The starting design is a helical minibinder of 86 residues, and it has no settled position on its target, a DUF6907 domain-containing protein from Streptomyces. All the structures and binding outcomes described here come from computation, and none has been measured.

Starting design: SEEIERKVEDFENVLDDNVERFIKKQGKNLEESSVKMLVKKMERPSDRFLEKLEDEVSKEELEEIAEILKEKLEELAEILEEALKQ

Target: MSTPRTITIPTADHGDVQVTEPDWCTADHTGEAYREDIEHTGAETHLVVFTACHGPVRTLPIGFLWRPFSPTNNQIMATLLMADDWHELDPAALTRAADSLTGHATTLRVYARQLNELQAHGGENQ

Structure prediction before any mutation:
Amino acid sequence: MSTPRTITIPTADHGDVQVTEPDWCTADHTGEAYREDIEHTGAETHLVVFTACHGPVRTLPIGFLWRPFSPTNNQIMATLLMADDWHELDPAALTRAADSLTGHATTLRVYARQLNELQAHGGENQ
Amino acid sequence: SEEIERKVEDFENVLDDNVERFIKKQGKNLEESSVKMLVKKMERPSDRFLEKLEDEVSKEELEEIAEILKEKLEELAEILEEALKQ
């Protein structure tokens, strides 16, 4: 755990705002229109799926998000890019997402077994 | 209305600056997920800008400004997508 940093973020509505930056934050904090939109974002982790045509494909980036001055939600959340939209998830929601992804992984294995059978029979009725 | 036009122009310049800095910082590391994140991120301050104007303009003017910002965000998204292809 590194020592917390205090940084200054320029805003259009409150001038220069001093904030404590969490050690997981990788954001540049170059400026915001509004103080309440100041946010900390962490490094993203991706799911990597290996493909024959394109090699490794990175998807489903996940990371931390925190808006310390947000009037609607000032808790640290996870962000997950899914279906072309960013979803902000609390711990329970993130756990439910994990459960769903685990279930889908089981489905993929079922399809792989079925695909082996289909390929072995060349599309025959089996 | 000249003051409102100046506020809209100033806000659009903030969005322009953010996109320019983002592309420059990413350089050759620009990825589709990062572009999608930036596009979505710009929606929040745009919505807030409109909320702050809500009491200063008519509903018709607010809808016109919302359309201007929507077109601006689409323009910036196209710039980001084009940068991805390089």
């Amino acid at each position: 755990m590194s020592t917390p940093r205090t940084i200054t973020i320029p805003t259009a509505d409150h001038g220069d705002v001093q904030v404590t930056e969490p050690d997981w934050c990788t954001a540049d904090h170059t400026g915001e229109a509004y103080r309440e939109d100041i946010e900390h974002t962490g490094a993203e982790t991706h799911l990597v799926v290996f493909t024959a045509c394109h090699g490794p494909v990175r998807t489903l980036p996940i990371g931390f998000l925190w808006r310390p001055f947000s009037p609607t939600n000032n808790q640290i959340m996870a962000t997950l890019l899914m279906a072309d939209d960013w979803h902000e998830l609390d711990p329970a929601a993130l756990t439910r997402a994990a459960d769903s992804l685990t279930g889908h992984a089981t489905t993929l294995r079922v399809y792989a077994r079925q695909l082996n059978e289909l390929q072995a029979h060349g599309g025959e009725n089996q | 209305s000249e003051e409102i036009e100046r506020k809209v122009e100033d806000f659009e310049n903030v969005l322009d600056d953010n996109v320019e800095r983002f592309i420059k910082k990413q350089g050759k590391n620009l990825e589709e997920s990062s572009v999608k994140m930036l596009v979505k991120k710009m929606e929040r301050p745009s919505d807030r800008f409109l909320e702050k104007l809500e009491d200063e303009v008519s509903k018709e003017e607010l809808e016109e400004i919302a359309e201007i910002l929507k077109e601006k965000l689409e323009e910036l998204a196209e710039i980001l997508e084009e940068a991805l292809k390089q």

Each variant makes one or more swaps in the binder and is compared with the parent sequence, the best design up to that point.

## Lysine 52

What does K52F do in the binder's second helix, where K52 has no known target partner? Predicted binding is weaker, and the swap is dropped. Trading a positive charge for an aromatic ring leaves the placement uncertain, so no contact explains the loss.

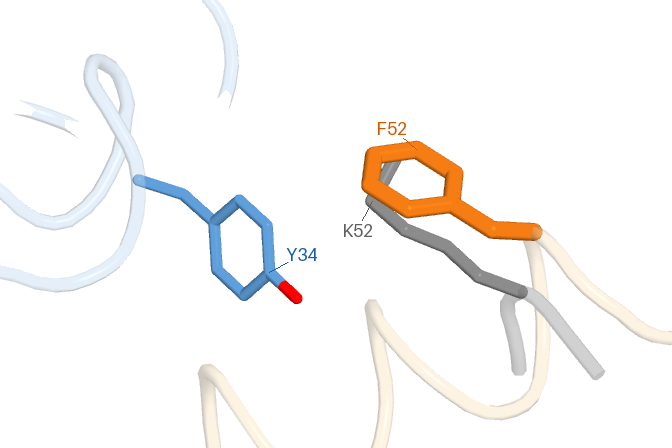
K52F near target Y34, with the old side chain in gray, the new one in orange and the target in blue. In every panel, a dashed line is a polar contact in that particular model; the text follows the consensus of the predictions, so the two can differ.

## Arginine 44

Binder R44, also in the second helix, has no assignable contacts either. How does R44Y fare? It is predicted to be damaging and is set aside. Tyrosine can still form hydrogen bonds, though it lacks arginine's charge, but the model cannot say what it would meet.

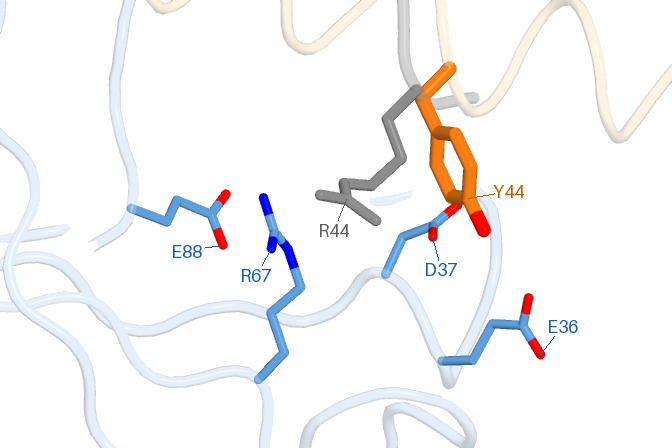
R44Y with target E36, D37, R67 and E88.

## Lysine 25

K25R keeps the positive charge at a first-helix position whose partners are unknown. Are the two side chains interchangeable here? Predicted binding is weaker with arginine, so lysine stays. The binder remains unplaced and the cause is unclear, but even a conservative swap can evidently matter.

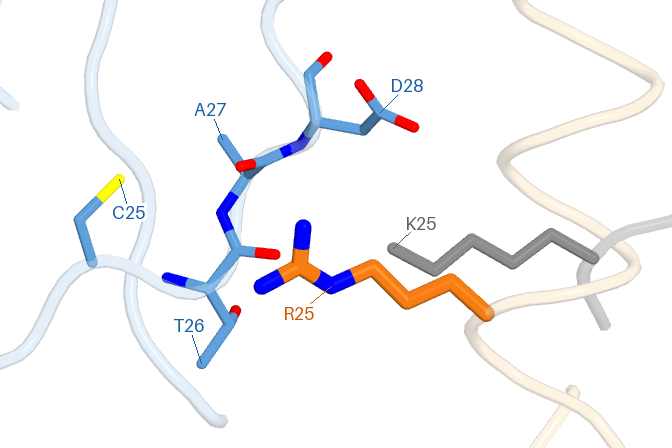
K25R beside target C25, T26, A27 and D28.

## Threonine at 44

What happens when R44T replaces the binder's long arginine, with its undefined contacts, by a short polar residue? This swap is predicted to be damaging and is discarded. No clear binding mode emerges. Threonine's branched side chain suits helices poorly, which may contribute.

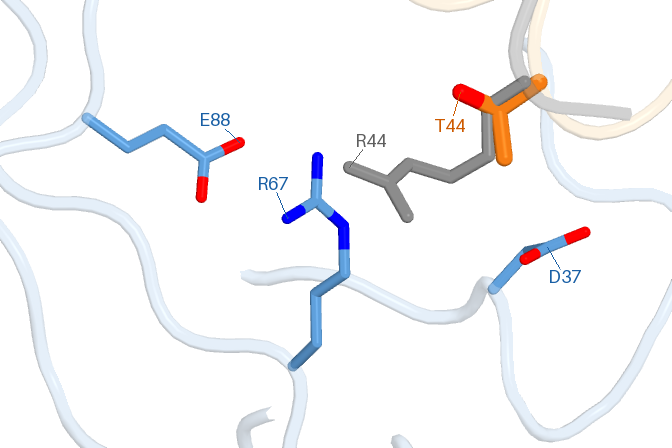
R44T with target D37, R67 and E88.

## Methionine 37

Binder M37 lies in the second helix with no established partner. What comes of making it polar with M37Q? The swap is predicted to be tolerated, with binding about level, and the parent sequence is kept. Q37 rests against target W86, but gaining an identifiable contact brings no clear advantage.

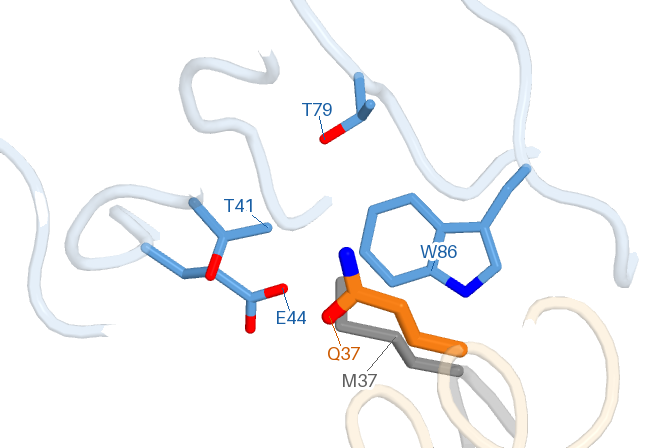
M37Q among target T41, E44, T79 and W86.

## Arginine 48

How does the second helix respond to R48Q, which neutralizes an arginine of unknown contacts? The variant has weaker predicted binding and goes no further. Its position is unresolved, although losing a positive charge could plausibly hurt against a target rich in acidic residues.

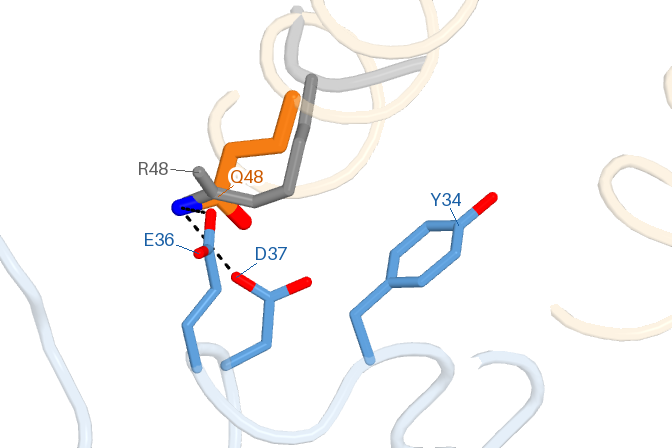
R48Q with target Y34, E36 and D37.

## Histidine at 44

R44H puts a compact, mostly uncharged ring in place of the binder's arginine, which still has no defined partner. Does it matter? Predicted binding is weaker, and R44 stays. There are no reliable contacts to inspect, but tyrosine, threonine and histidine all give up charge and reach, suggesting that these count here.

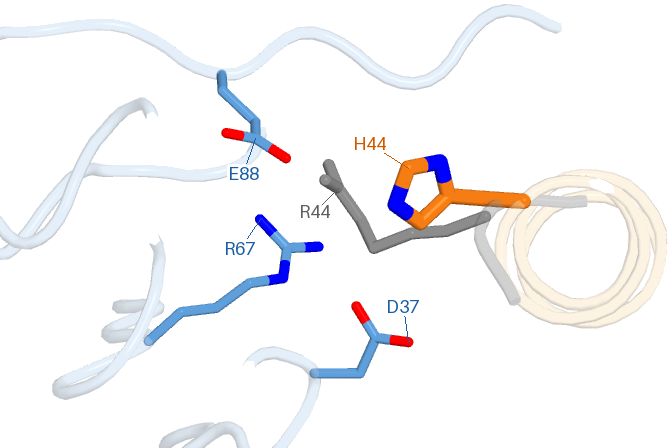
R44H with target D37, R67 and E88.

## Glutamate 31

Binder E31 sits in the loop between the first two helices, with no known target contact. What follows from E31V, an acid exchanged for a small hydrophobic residue? The change is predicted to be damaging and is left behind. With the binder still unplaced, the reason remains open.

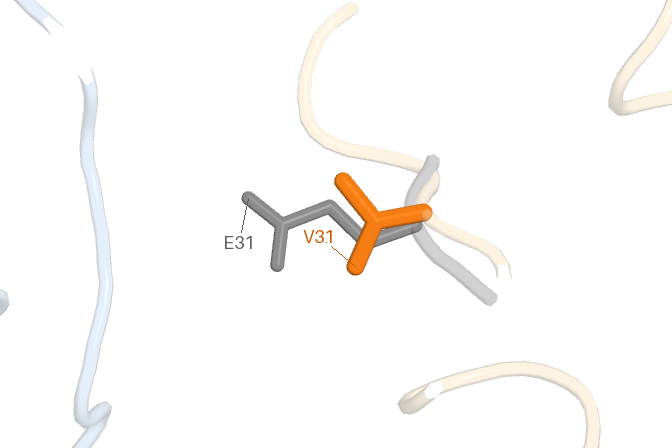
E31V, with the old binder laid onto the new pose and no target residue close enough to draw.

## Glutamine 26

What does a proline do late in the first helix, where Q26P replaces a glutamine with no identified partner? Predicted binding is essentially unchanged, so the parent sequence stands. The placement stays uncertain. Proline may cost little here because the helix is already ending.

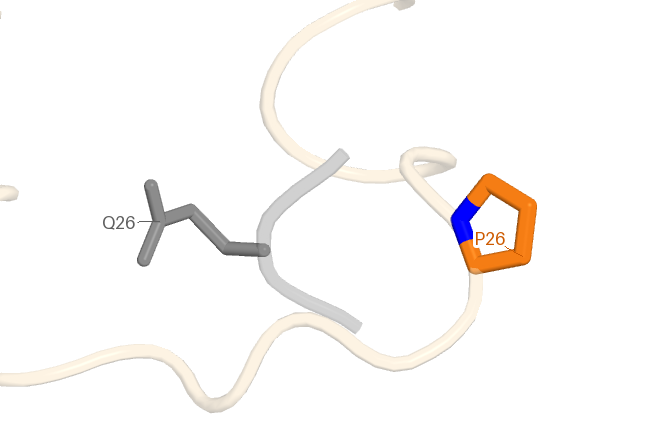
Q26P, with the old binder laid onto the new pose and no target residue within drawing range.

## Serine 33 and phenylalanine 49

S33H and F49Y enlarge two second-helix residues, neither with defined contacts. How does the pair do? Together they are predicted to be damaging, and neither is kept. No dependable pose appears, and the loss cannot be assigned to either swap.

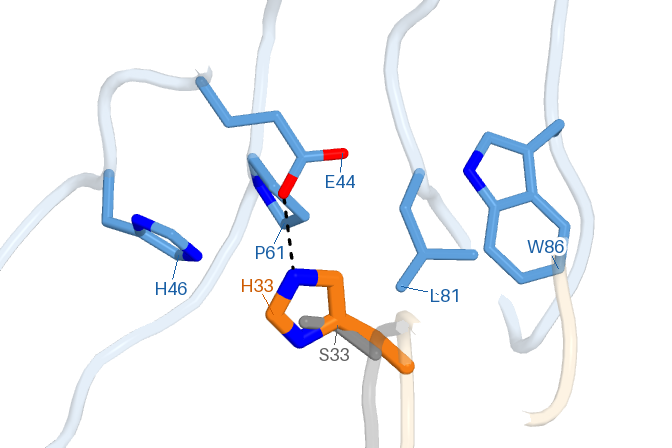
S33H among target E44, H46, P61, L81 and W86.

## Lysine 25 and arginine 48

What if K25N and R48M remove a positive charge from each of the first two helices, at positions whose partners are unknown? Predicted binding comes out weaker, and both are dropped. The complex is again unresolved. Lost attraction to the acidic target is plausible, though the two effects cannot be separated.

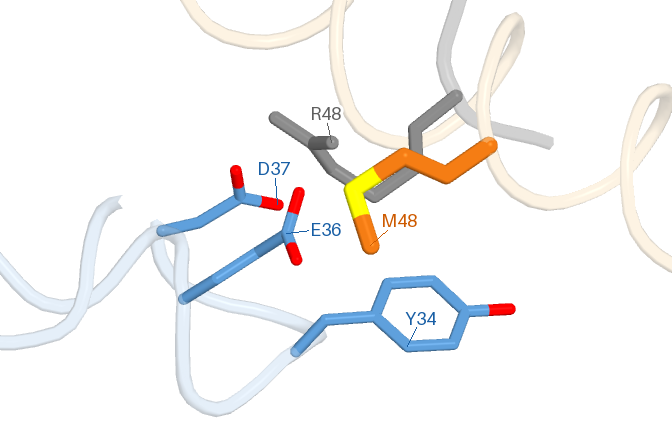
R48M with target Y34, E36 and D37.

## Aspartate at 31

E31D shortens the binder's loop glutamate, still without a known partner, while keeping its charge. What is the effect? Aspartate is predicted to be damaging, so glutamate remains. Contacts offer no explanation, but since valine also loses, the position may need length as well as charge.

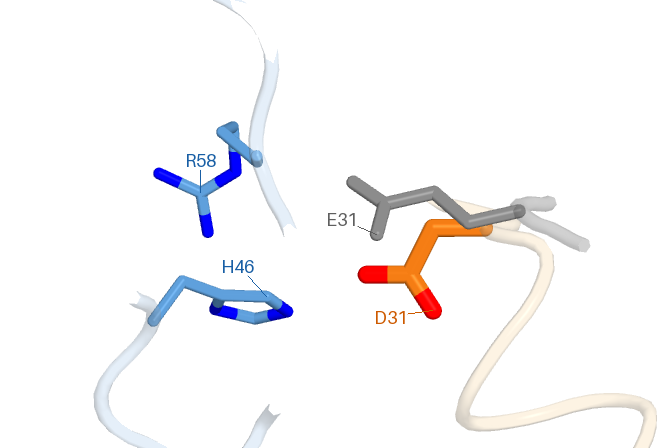
E31D near target H46 and R58.

## Arginines 44 and 48

How do R44Y and R48Q behave together, replacing binder arginines one helical turn apart whose contacts are undefined? Predicted binding is weaker for the pair, which is not carried forward. The variant finds no definite position, and the result agrees with what each swap does alone.

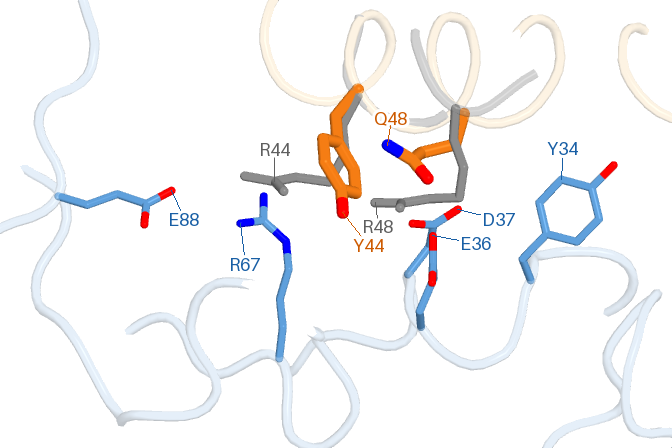
R44Y and R48Q with target Y34, E36, D37, R67 and E88.

## Proline 45

Binder P45 lies within the second helix and has no established contact. What does P45V change? Predicted binding is far stronger, and this variant becomes the parent sequence. The binder now takes a defined position, with V45 against target Y34.

Proline lacks the backbone NH that hydrogen-bonds within a helix, so removing it probably lets this helix present a more regular face. Valine also offers a hydrophobic surface to the tyrosine ring. Either effect, or both, could account for the gain.

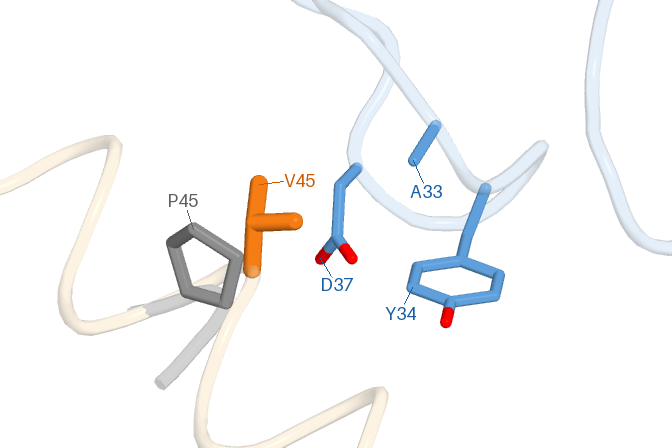
P45V with target A33, Y34 and D37.

## Serine 33 and lysine 41

In the new parent sequence, binder S33 hydrogen-bonds to target E44, and both lies against target W86 and makes a backbone hydrogen bond with it. Binder K41 forms a salt bridge with target E32. What happens with the larger side chains of S33R and K41W? The combination is predicted to be damaging and is discarded.

Binder R33 forms a salt bridge with target E44, hydrogen-bonds to T79 and the G42 backbone, and touches P61, I62 and G63, but leaves W86. Binder W41 meets target A33 and the D37 backbone, giving up the salt bridge. Other new contacts appear, yet binder E31 and K40 lose their salt bridges to target R58 and D85, and binder K36 leaves target D84. The added bulk probably shifts the binder off these pairings, though neither swap is tested alone.

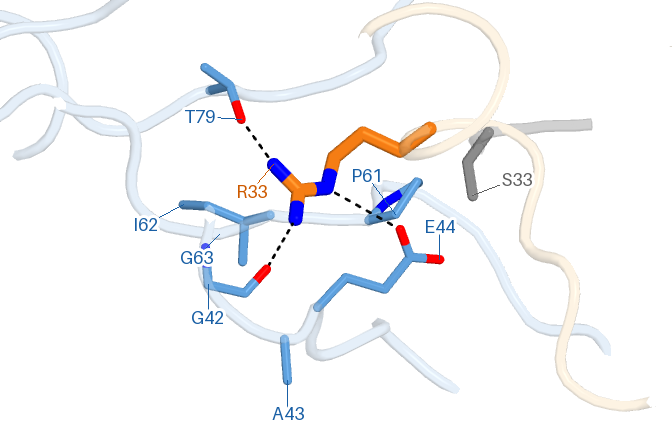
S33R among target G42, E44, P61, I62, G63 and T79.

## Valine 14

Binder V14, in the first helix, makes no lasting contact with the target. How does V14F fare? The swap is predicted to be advantageous and joins the parent sequence.

F14 lies against target G31 and A33, small loop residues that leave room for a flat ring. Binder R21 also gains hydrogen bonds to target T30, and binder K41 touches target G31. The likely reason is that phenylalanine spans a gap valine cannot, bringing the first helix into closer contact.

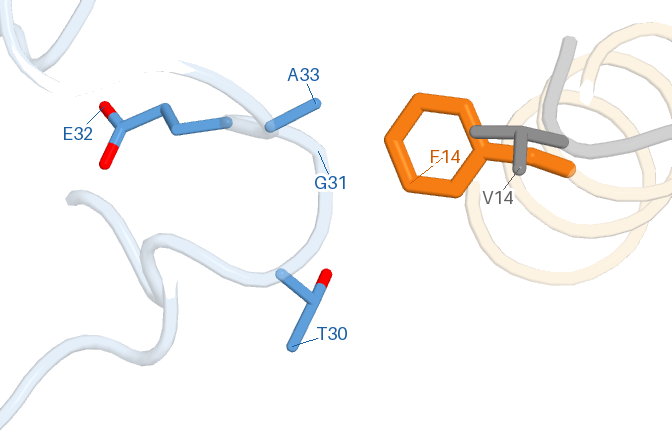
V14F with target T30, G31, E32 and A33.

## Glutamate 32 and methionine 37

In the second helix, binder E32 sits near the like-charged target D84, and binder M37 rests on target W86. What do E32Q and M37R do together? Predicted binding is stronger, and both swaps are carried forward.

Q32 has no persistent contact, but the close pairing of negative charges is gone. R37 stays on target W86, touches T41, and adds a salt bridge to E44 and a hydrogen bond to T79. Binder K41 trades target G31 for E39 and the D37 backbone, while binder R48 gains contact with target D37. Relieved repulsion and the new salt bridge are both plausible causes, and their shares are unknown.

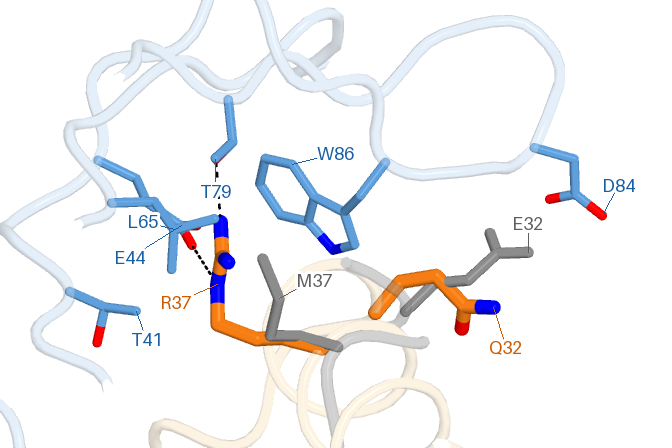
M37R and E32Q with target T41, E44, L65, T79, D84 and W86.

## Isoleucine at 25

Binder K25 now forms a salt bridge with target D28. What results from the hydrophobic swap K25I? It leaves predicted binding weaker, so the parent sequence is retained.

I25 only grazes target D28. Binder R21 and K41 lose hydrogen bonds to the backbones of target T30 and D37 respectively, and binder R48 loses its packing against D37. The missing salt bridge probably loosens the wider fit. Since arginine also does worse here, albeit in the starting design, lysine's shape may matter along with its charge.

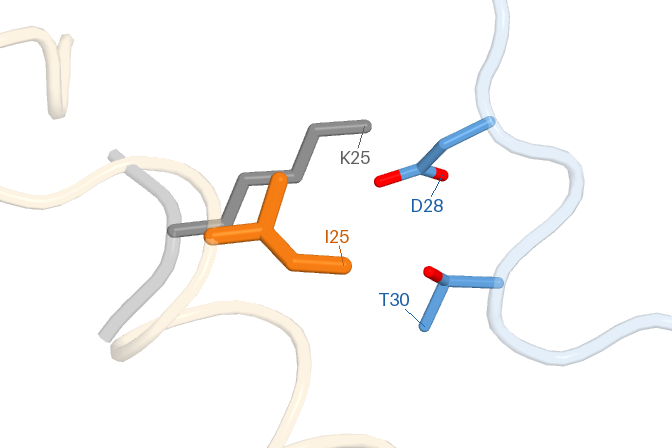
K25I with target D28 and T30.

## What the target wants

The best design carries V14F, E32Q, M37R and P45V. Its predicted binding is far stronger than that of the start, and its interface is modelled with confidence.

Final design: SEEIERKVEDFENFLDDNVERFIKKQGKNLEQSSVKRLVKKMERVSDRFLEKLEDEVSKEELEEIAEILKEKLEELAEILEEALKQ

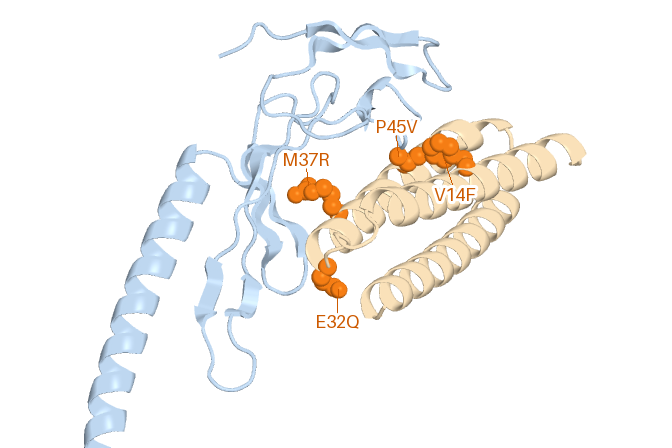
The final complex, with the target in pale blue, the binder in pale orange and the side chains that differ from the start as orange spheres.

The predictions favor a positively charged second helix facing the target's acids. Binder K36 pairs with target D84, R37 with E44, K40 with D85, K41 with E32, R44 with D37, R48 with E36 and D37, and K52 with D13. Outside that helix, binder K25 pairs with target D28, R21 hydrogen-bonds to target T30, and binder E31 supplies a long acidic side chain for target R58.

They also favor packing at particular spots: valine at binder 45 and phenylalanine at 49 against target Y34, and an aromatic ring at binder 14 over target G31 and A33. Target W86 is covered by binder S33, R37 and K40. Serine is the best-supported choice at 33, although larger residues appear there only alongside other swaps.

The predictions argue against proline at binder 45, against removing the positive charge at 25, 44, 48 or 52, and against arginine at 25 or a shorter residue at 31. An acid at binder 32, close to target D84, is probably best avoided too. Like charges still meet where binder E51 approaches target E36 and binder R44 approaches target R67, but E51 is untested, and every replacement tried for R44 weakens the starting design's predicted binding.